Interviewer: The target is the autoproteolytic subunit of translesion error-prone DNA polymerase V, from a gammaproteobacterium, and the binder is a 68-residue minibinder.

Target: MLITQLAKIPDNPTQVELPLFVSHIRAGFPSPADDFIDRHLDLNEFLIKKPSATFFAWAEGESLCDIGINDGDLLIIDRSVQRLQGDIVVAAIDGELTCKILDLNNMQLLAANPDFPPINITDKAELIIEGTVIHSIKQHRKRSF

Starting design: DIMIEAFRRVEPDADIVLVEETPEPTRYRVDFNGKRARLKVPASQFEDPNFELYARFLAVAVVYFLSQ

How does the binder sit?

Designer: Its third strand pairs with the target's, Arg38 and Lys40 making backbone hydrogen bonds to target Glu17 and Gln15. Its third helix lays Phe57, Val60, Ala61 and Phe65 across a hydrophobic surface that includes target Leu43, Leu47, Phe56, Leu74 and Ile76. Binder Gln45 and Tyr54 hold the target loop around Thr14. All structures and binding outcomes here are computed, not measured.

Interviewer: Each trial mutates the parent, the best design so far. What does D13N/L58M do?

Designer: Computed binding goes down sharply, and the model cannot place the binder reliably. Binder Asp13 has no lasting contact, whereas Leu58 in the third helix rests on target Thr14. The longer methionine may fit poorly there, though the mutations are not separated.

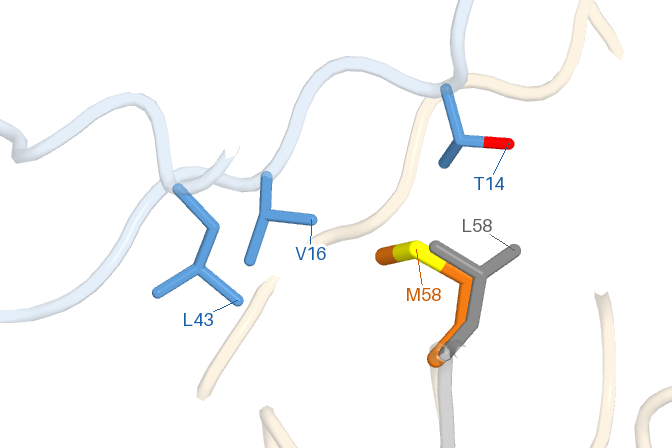
L58M near target Thr14, Val16 and Leu43, with the old side chain gray, the new one orange and target residues blue. Dashes in these pictures mark polar contacts in a single prediction; the text follows the consensus of the predictions, so the two can differ.

Interviewer: And E11K/R56L/L58M/V60A?

Designer: This is a far poorer predicted binder, with no dependable pose. Lysine reverses the charge that pairs binder Glu11 with target Arg141, leucine cannot make Arg56's hydrogen bond to target Gln5, and alanine offers less to target Trp58 and Leu74. L58M also recurs, so several causes are plausible.

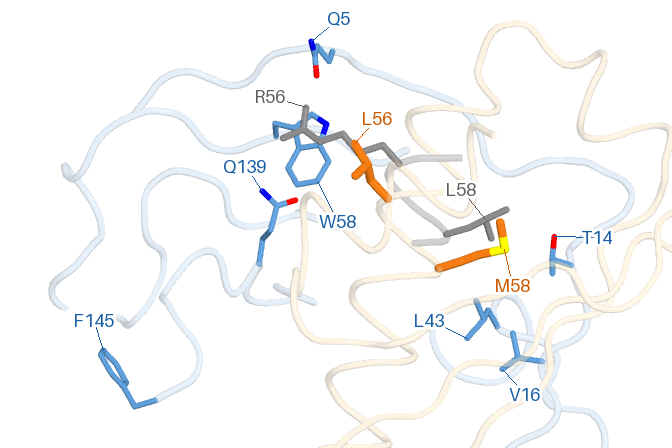
R56L and L58M among target residues including Gln5, Thr14, Trp58 and Phe145.

Interviewer: What about D15E/Q45N/L53D/R56E?

Designer: It is inferior by the score. Binder Asn45 adds a hydrogen bond to the backbone of target Thr14, but Asp53 and Glu56 both lose target Gln5, and contact with target Phe145 disappears. Glu15 stays out of the interface. Placing acids against target Phe56 and Trp58 may cost more than the new bond returns.

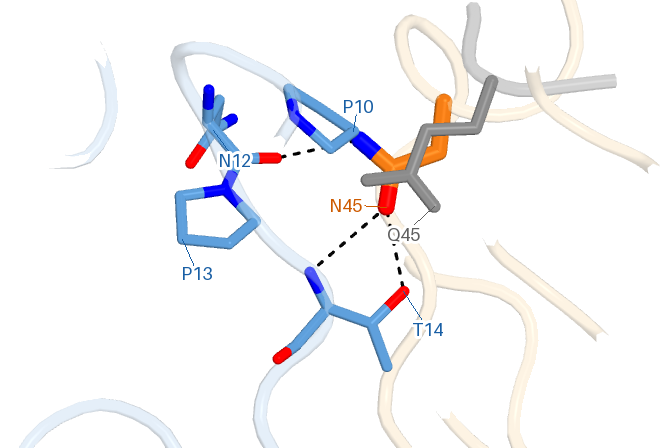
Q45N beside target Pro10, Asn12, Pro13 and Thr14.

Interviewer: How does K35M/P42Y/L53A/V60M fare?

Designer: The modelled interface deteriorates badly, leaving no trustworthy pose. In the parent, binder Lys35 lies on target Phe21, Pro42 skims the loop around target Pro13, and Leu53 covers target Phe56. Alanine would shrink that cover, while methionine at 60 might crowd target Trp58 and Leu74.

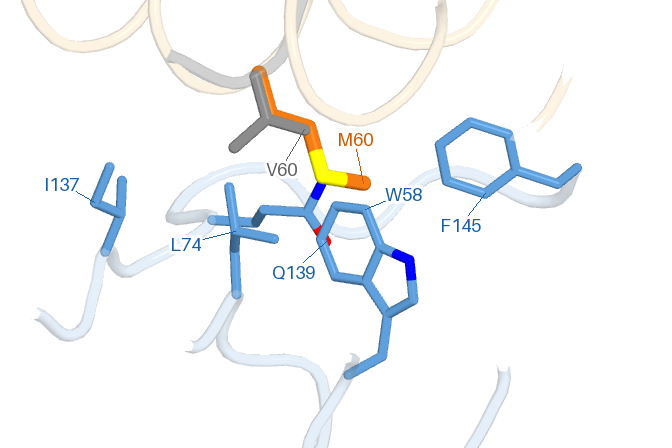
V60M laid onto the parent's pose, near target Trp58, Leu74, Ile137, Gln139 and Phe145.

Interviewer: What happens with A37R/L39F/L58K/L66F?

Designer: Computed binding falls steeply, and the placement becomes uncertain. All these side chains grow along the target stretch from Thr14 to Pro19. Binder Leu39 and Leu58 both lean on target Thr14, so a ring and a charge there could disrupt the neighbouring strand pairing.

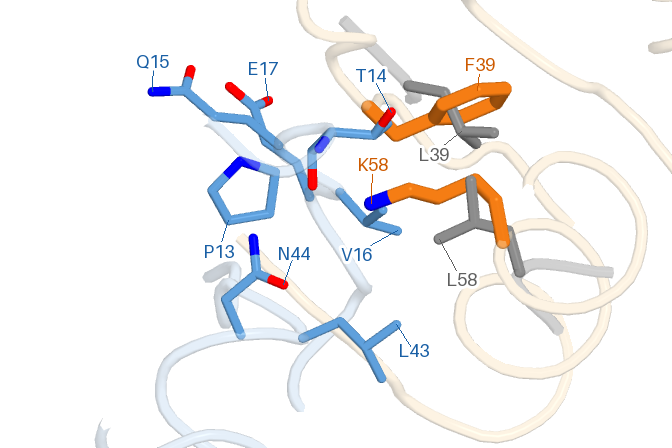
L39F and L58K laid onto the parent's pose, with target residues including Thr14, Val16 and Leu43.

Interviewer: And E11Y/Q68E?

Designer: That is a poorer predicted binder. Binder Tyr11 rests against target Arg141 but cannot replace glutamate's salt bridge, and position 68 makes no lasting contact either way. The missing charge pair is the likelier cause, despite added packing on target Thr14 and Val16.

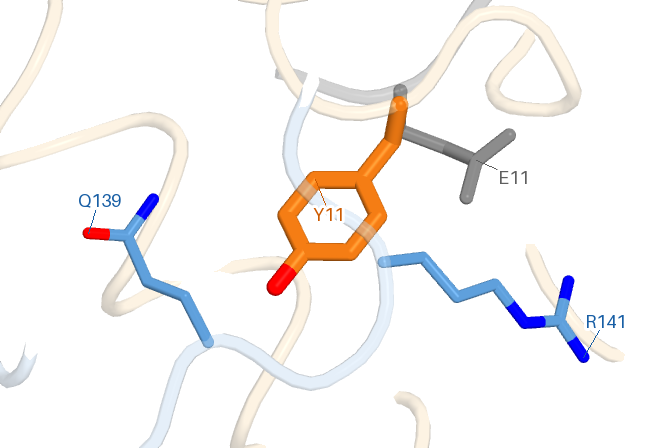
E11Y beside target Gln139 and Arg141.

Interviewer: What comes of V10R/V62Y?

Designer: It is far inferior by the score, and no pose is convincing. Binder Val10, in the first helix, loses its hydrophobic character beside target Phe145. Val62 only grazes target Val16, but tyrosine may need much more room than that gap offers.

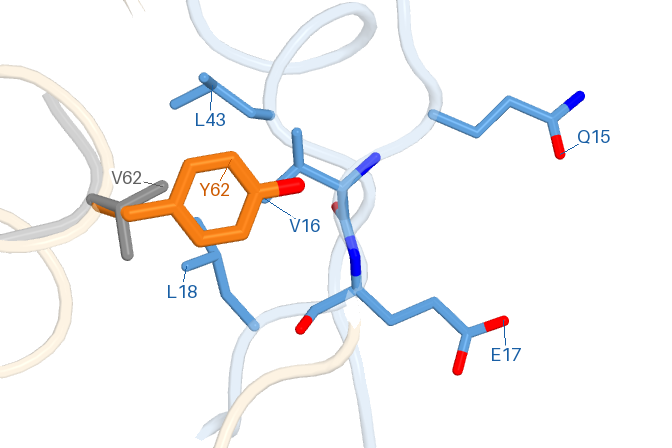
V62Y laid onto the parent's pose, near target Gln15, Val16, Glu17, Leu18 and Leu43.

Interviewer: What about Q45N/A61V?

Designer: The modelled interface improves, and this becomes the parent. Binder Asn45, in the second helix, keeps glutamine's contacts and again bonds to the backbone of target Thr14, while Pro42 settles against target Asn12 and Pro13. Val61 reaches target Ile137 as well as Leu43, probably filling space that alanine leaves open. Since Q45N also appears in an unsuccessful trial, it is no guarantee by itself.

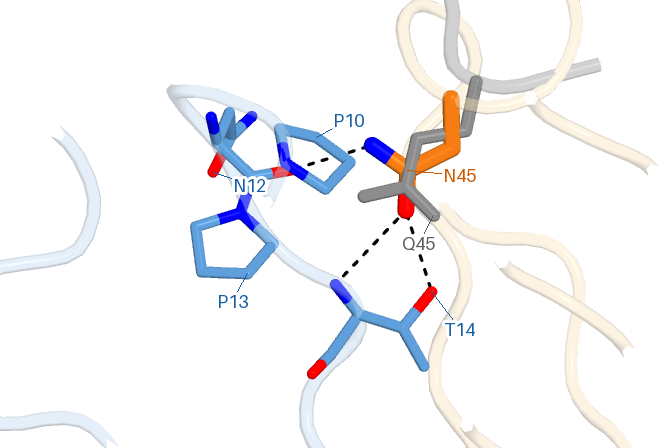
Q45N with target Pro10, Asn12, Pro13 and Thr14.

Interviewer: How does R9K/K40R/P42E/F65D compare?

Designer: Computed binding drops a long way, and the model finds no reliable arrangement. R9K and K40R preserve charge, while P42E removes a proline that rests on the target's loop. F65D is the main suspect, putting an acid where a ring meets target Leu18, Leu43, Phe46 and Leu47.

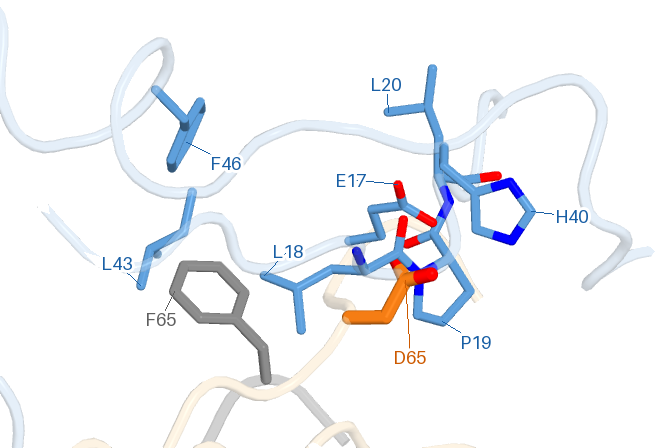
F65D laid onto the parent's pose, among target residues including Leu18, Leu43 and Phe46.

Interviewer: And Y54E/L66G?

Designer: It is a much poorer predicted binder, without a credible pose. Binder Tyr54 spans target Pro10, Thr14 and Phe56 and hydrogen-bonds to the Thr14 backbone, a combination glutamate is unlikely to reproduce. Glycine at 66 removes the side chain touching target Pro19 and may loosen the helix end.

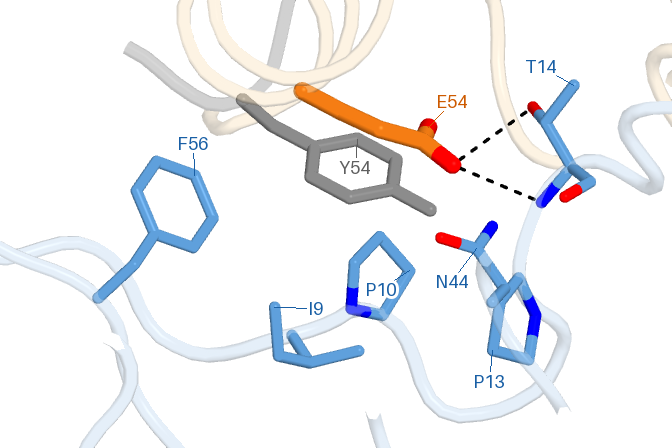
Y54E among target residues including Pro10, Thr14 and Phe56.

Interviewer: What does E11R/V41A do?

Designer: Computed binding goes down. Binder Arg11 forfeits the salt bridge with target Arg141, and Ala41 hardly reaches target Thr14, which valine covers. Nearby, binder Pro42 and Asn45 slip off target Pro13 and Pro10, suggesting that Val41 helps seat this region.

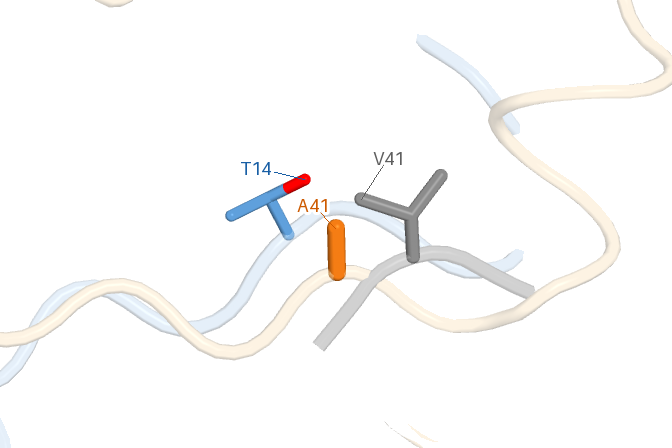
V41A next to target Thr14.

Interviewer: What about F57Y/V60T?

Designer: This is superior by the score and takes over as the parent. Binder Tyr57 keeps target Ile9, Phe56, Leu74 and Ile76 but lets go of Ile48. Thr60 stays on target Leu74 while no longer packing against Gln139, and Leu66 gains target Leu18. Both mutations add a hydroxyl with little change in shape, but the contacts do not clearly explain the gain.

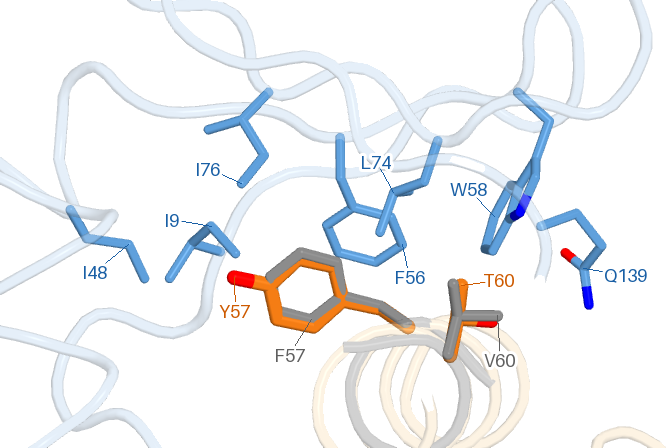
F57Y and V60T among target residues including Ile9, Phe56, Leu74, Ile76 and Gln139.

Interviewer: And L39Y/L58I?

Designer: The modelled interface deteriorates greatly. Binder Tyr39 still meets target Thr14 and Val16, and Ile58 even adds Val16, yet Val41 loses target Thr14 and Leu66 loses target Leu18. The larger ring and the isoleucine's branch near the backbone may displace their neighbours.

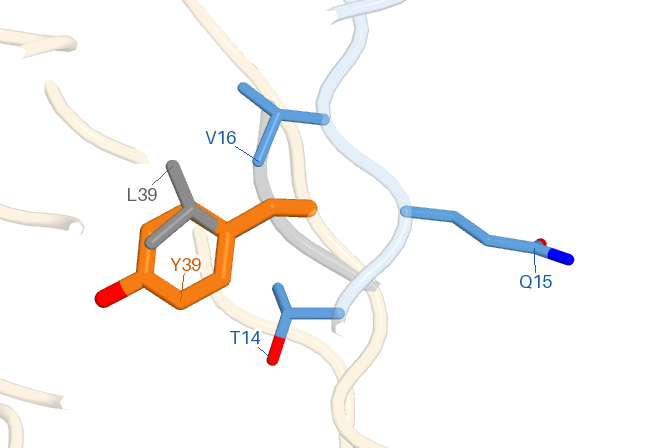
L39Y beside target Thr14, Gln15 and Val16.

Interviewer: How does A37V/Y57L/F65I/L66W turn out?

Designer: It is far inferior by the score. Binder Leu57 no longer reaches target Ile9 or Ile76, Ile65 gives up target Leu43 and Phe46, and Trp66 makes no lasting contact. Val37 gains target Leu18, apparently small compensation. The aliphatic replacements at 57 and 65 seem unable to span what the rings cover.

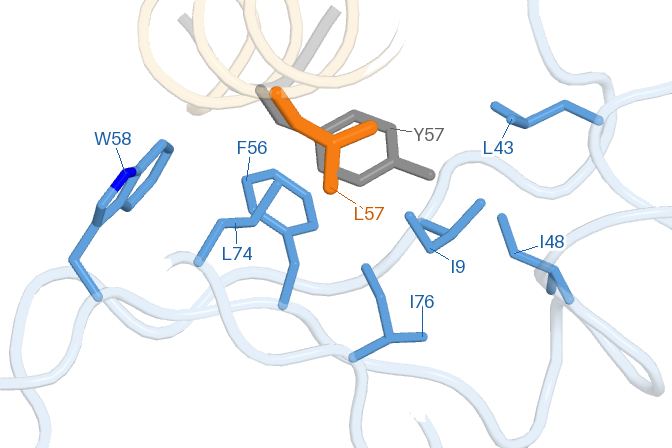
Y57L among target residues including Ile9, Phe56, Leu74 and Ile76.

Interviewer: What happens with R38F/V41F/L53A/L58V?

Designer: Computed binding goes down heavily. Binder Phe38 preserves the backbone bond to target Glu17, and Phe41 stays on target Thr14. However, Val58 scarcely reaches Thr14, Leu39 loses it, and Ala53 loses target Gln5. New salt bridges from binder Glu11 and Asp13 to target Arg143 do not appear to offset the thinner packing.

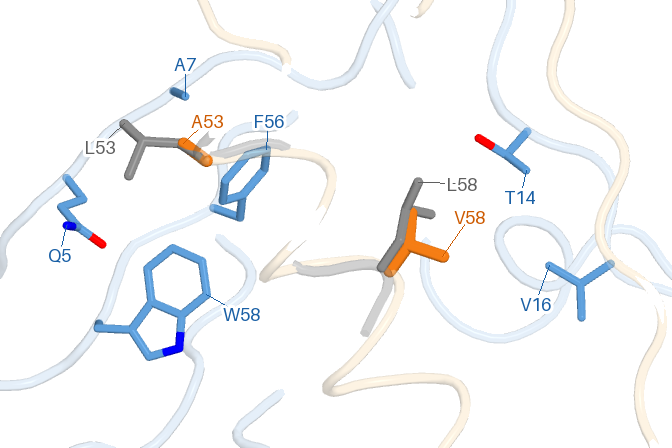
L53A and L58V with target residues including Gln5, Thr14, Val16 and Phe56.

Interviewer: And F32Y/K35E/D48F/S67F?

Designer: It is a poorer predicted binder. Binder Phe48 gains target Lys8 and Pro10, Phe67 gains target His140, and Tyr32 brushes target Arg141, while Glu35 largely leaves target Phe21. That loss may matter, but the contacts give no clear explanation, and the added peripheral packing brings no net benefit.

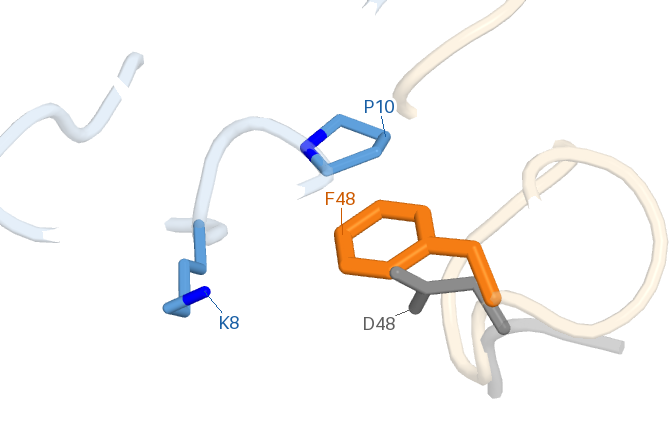
D48F beside target Lys8 and Pro10.

Interviewer: What does R9E/N33D/R56Q/V62T do?

Designer: Computed binding goes up, so these mutations are kept. Binder Gln56 gives up arginine's hydrogen bond to target Gln5 but lies against both Trp58 and Phe145, and Thr62 closes onto target Val16. Glu9 just brushes target Phe145, and Asp33 makes no lasting contact. The added packing may help, as may a more negative binder near the target's basic tail, but no mutation is isolated.

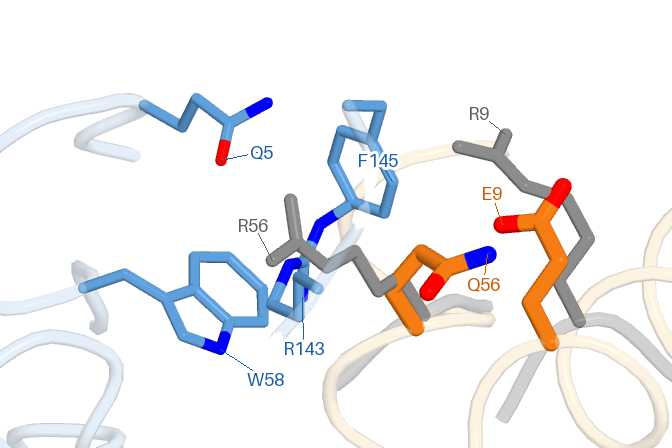
R56Q and R9E with target Gln5, Trp58, Arg143 and Phe145.

Interviewer: Which design is best overall?

Designer: That one, carrying R9E/N33D/Q45N/R56Q/F57Y/V60T/A61V/V62T. It is a far better predicted binder than the start, with a confidently modelled interface in which binder Thr60 now hydrogen-bonds to target Gln139.

Final design: DIMIEAFREVEPDADIVLVEETPEPTRYRVDFDGKRARLKVPASNFEDPNFELYAQYLATVTVYFLSQ

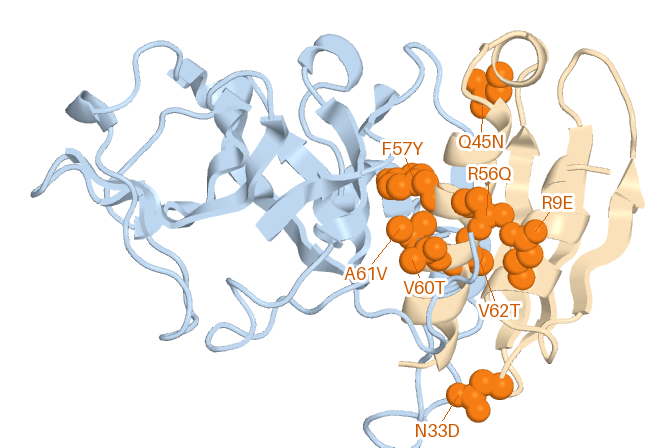
The whole final complex, with the target pale blue, the binder pale orange and side chains that differ from the start as orange spheres.

Interviewer: So what does this target want from a binder?

Designer: The predictions favor strand pairing through binder positions 38 and 40, with Lys40 forming a salt bridge to target Glu17. Around target Thr14, they favor Asn45 and Tyr54 for hydrogen bonds, and Leu39, Val41, Pro42 and Leu58 for close packing. On the target's hydrophobic face, they favor leucine at binder position 53, aromatic rings at 57 and 65, and valine at 61, bordered by neutral polar Gln56, Thr60 and Thr62.

Because mutations come in groups, the warnings are inferences. The predictions argue against acids on that hydrophobic face, large rings at binder positions 39 and 62, and smaller side chains at 41, 53, 57 and 65. Every variant that replaces binder Leu58, or Glu11 near target Arg141, has lower computed binding, so both are best retained.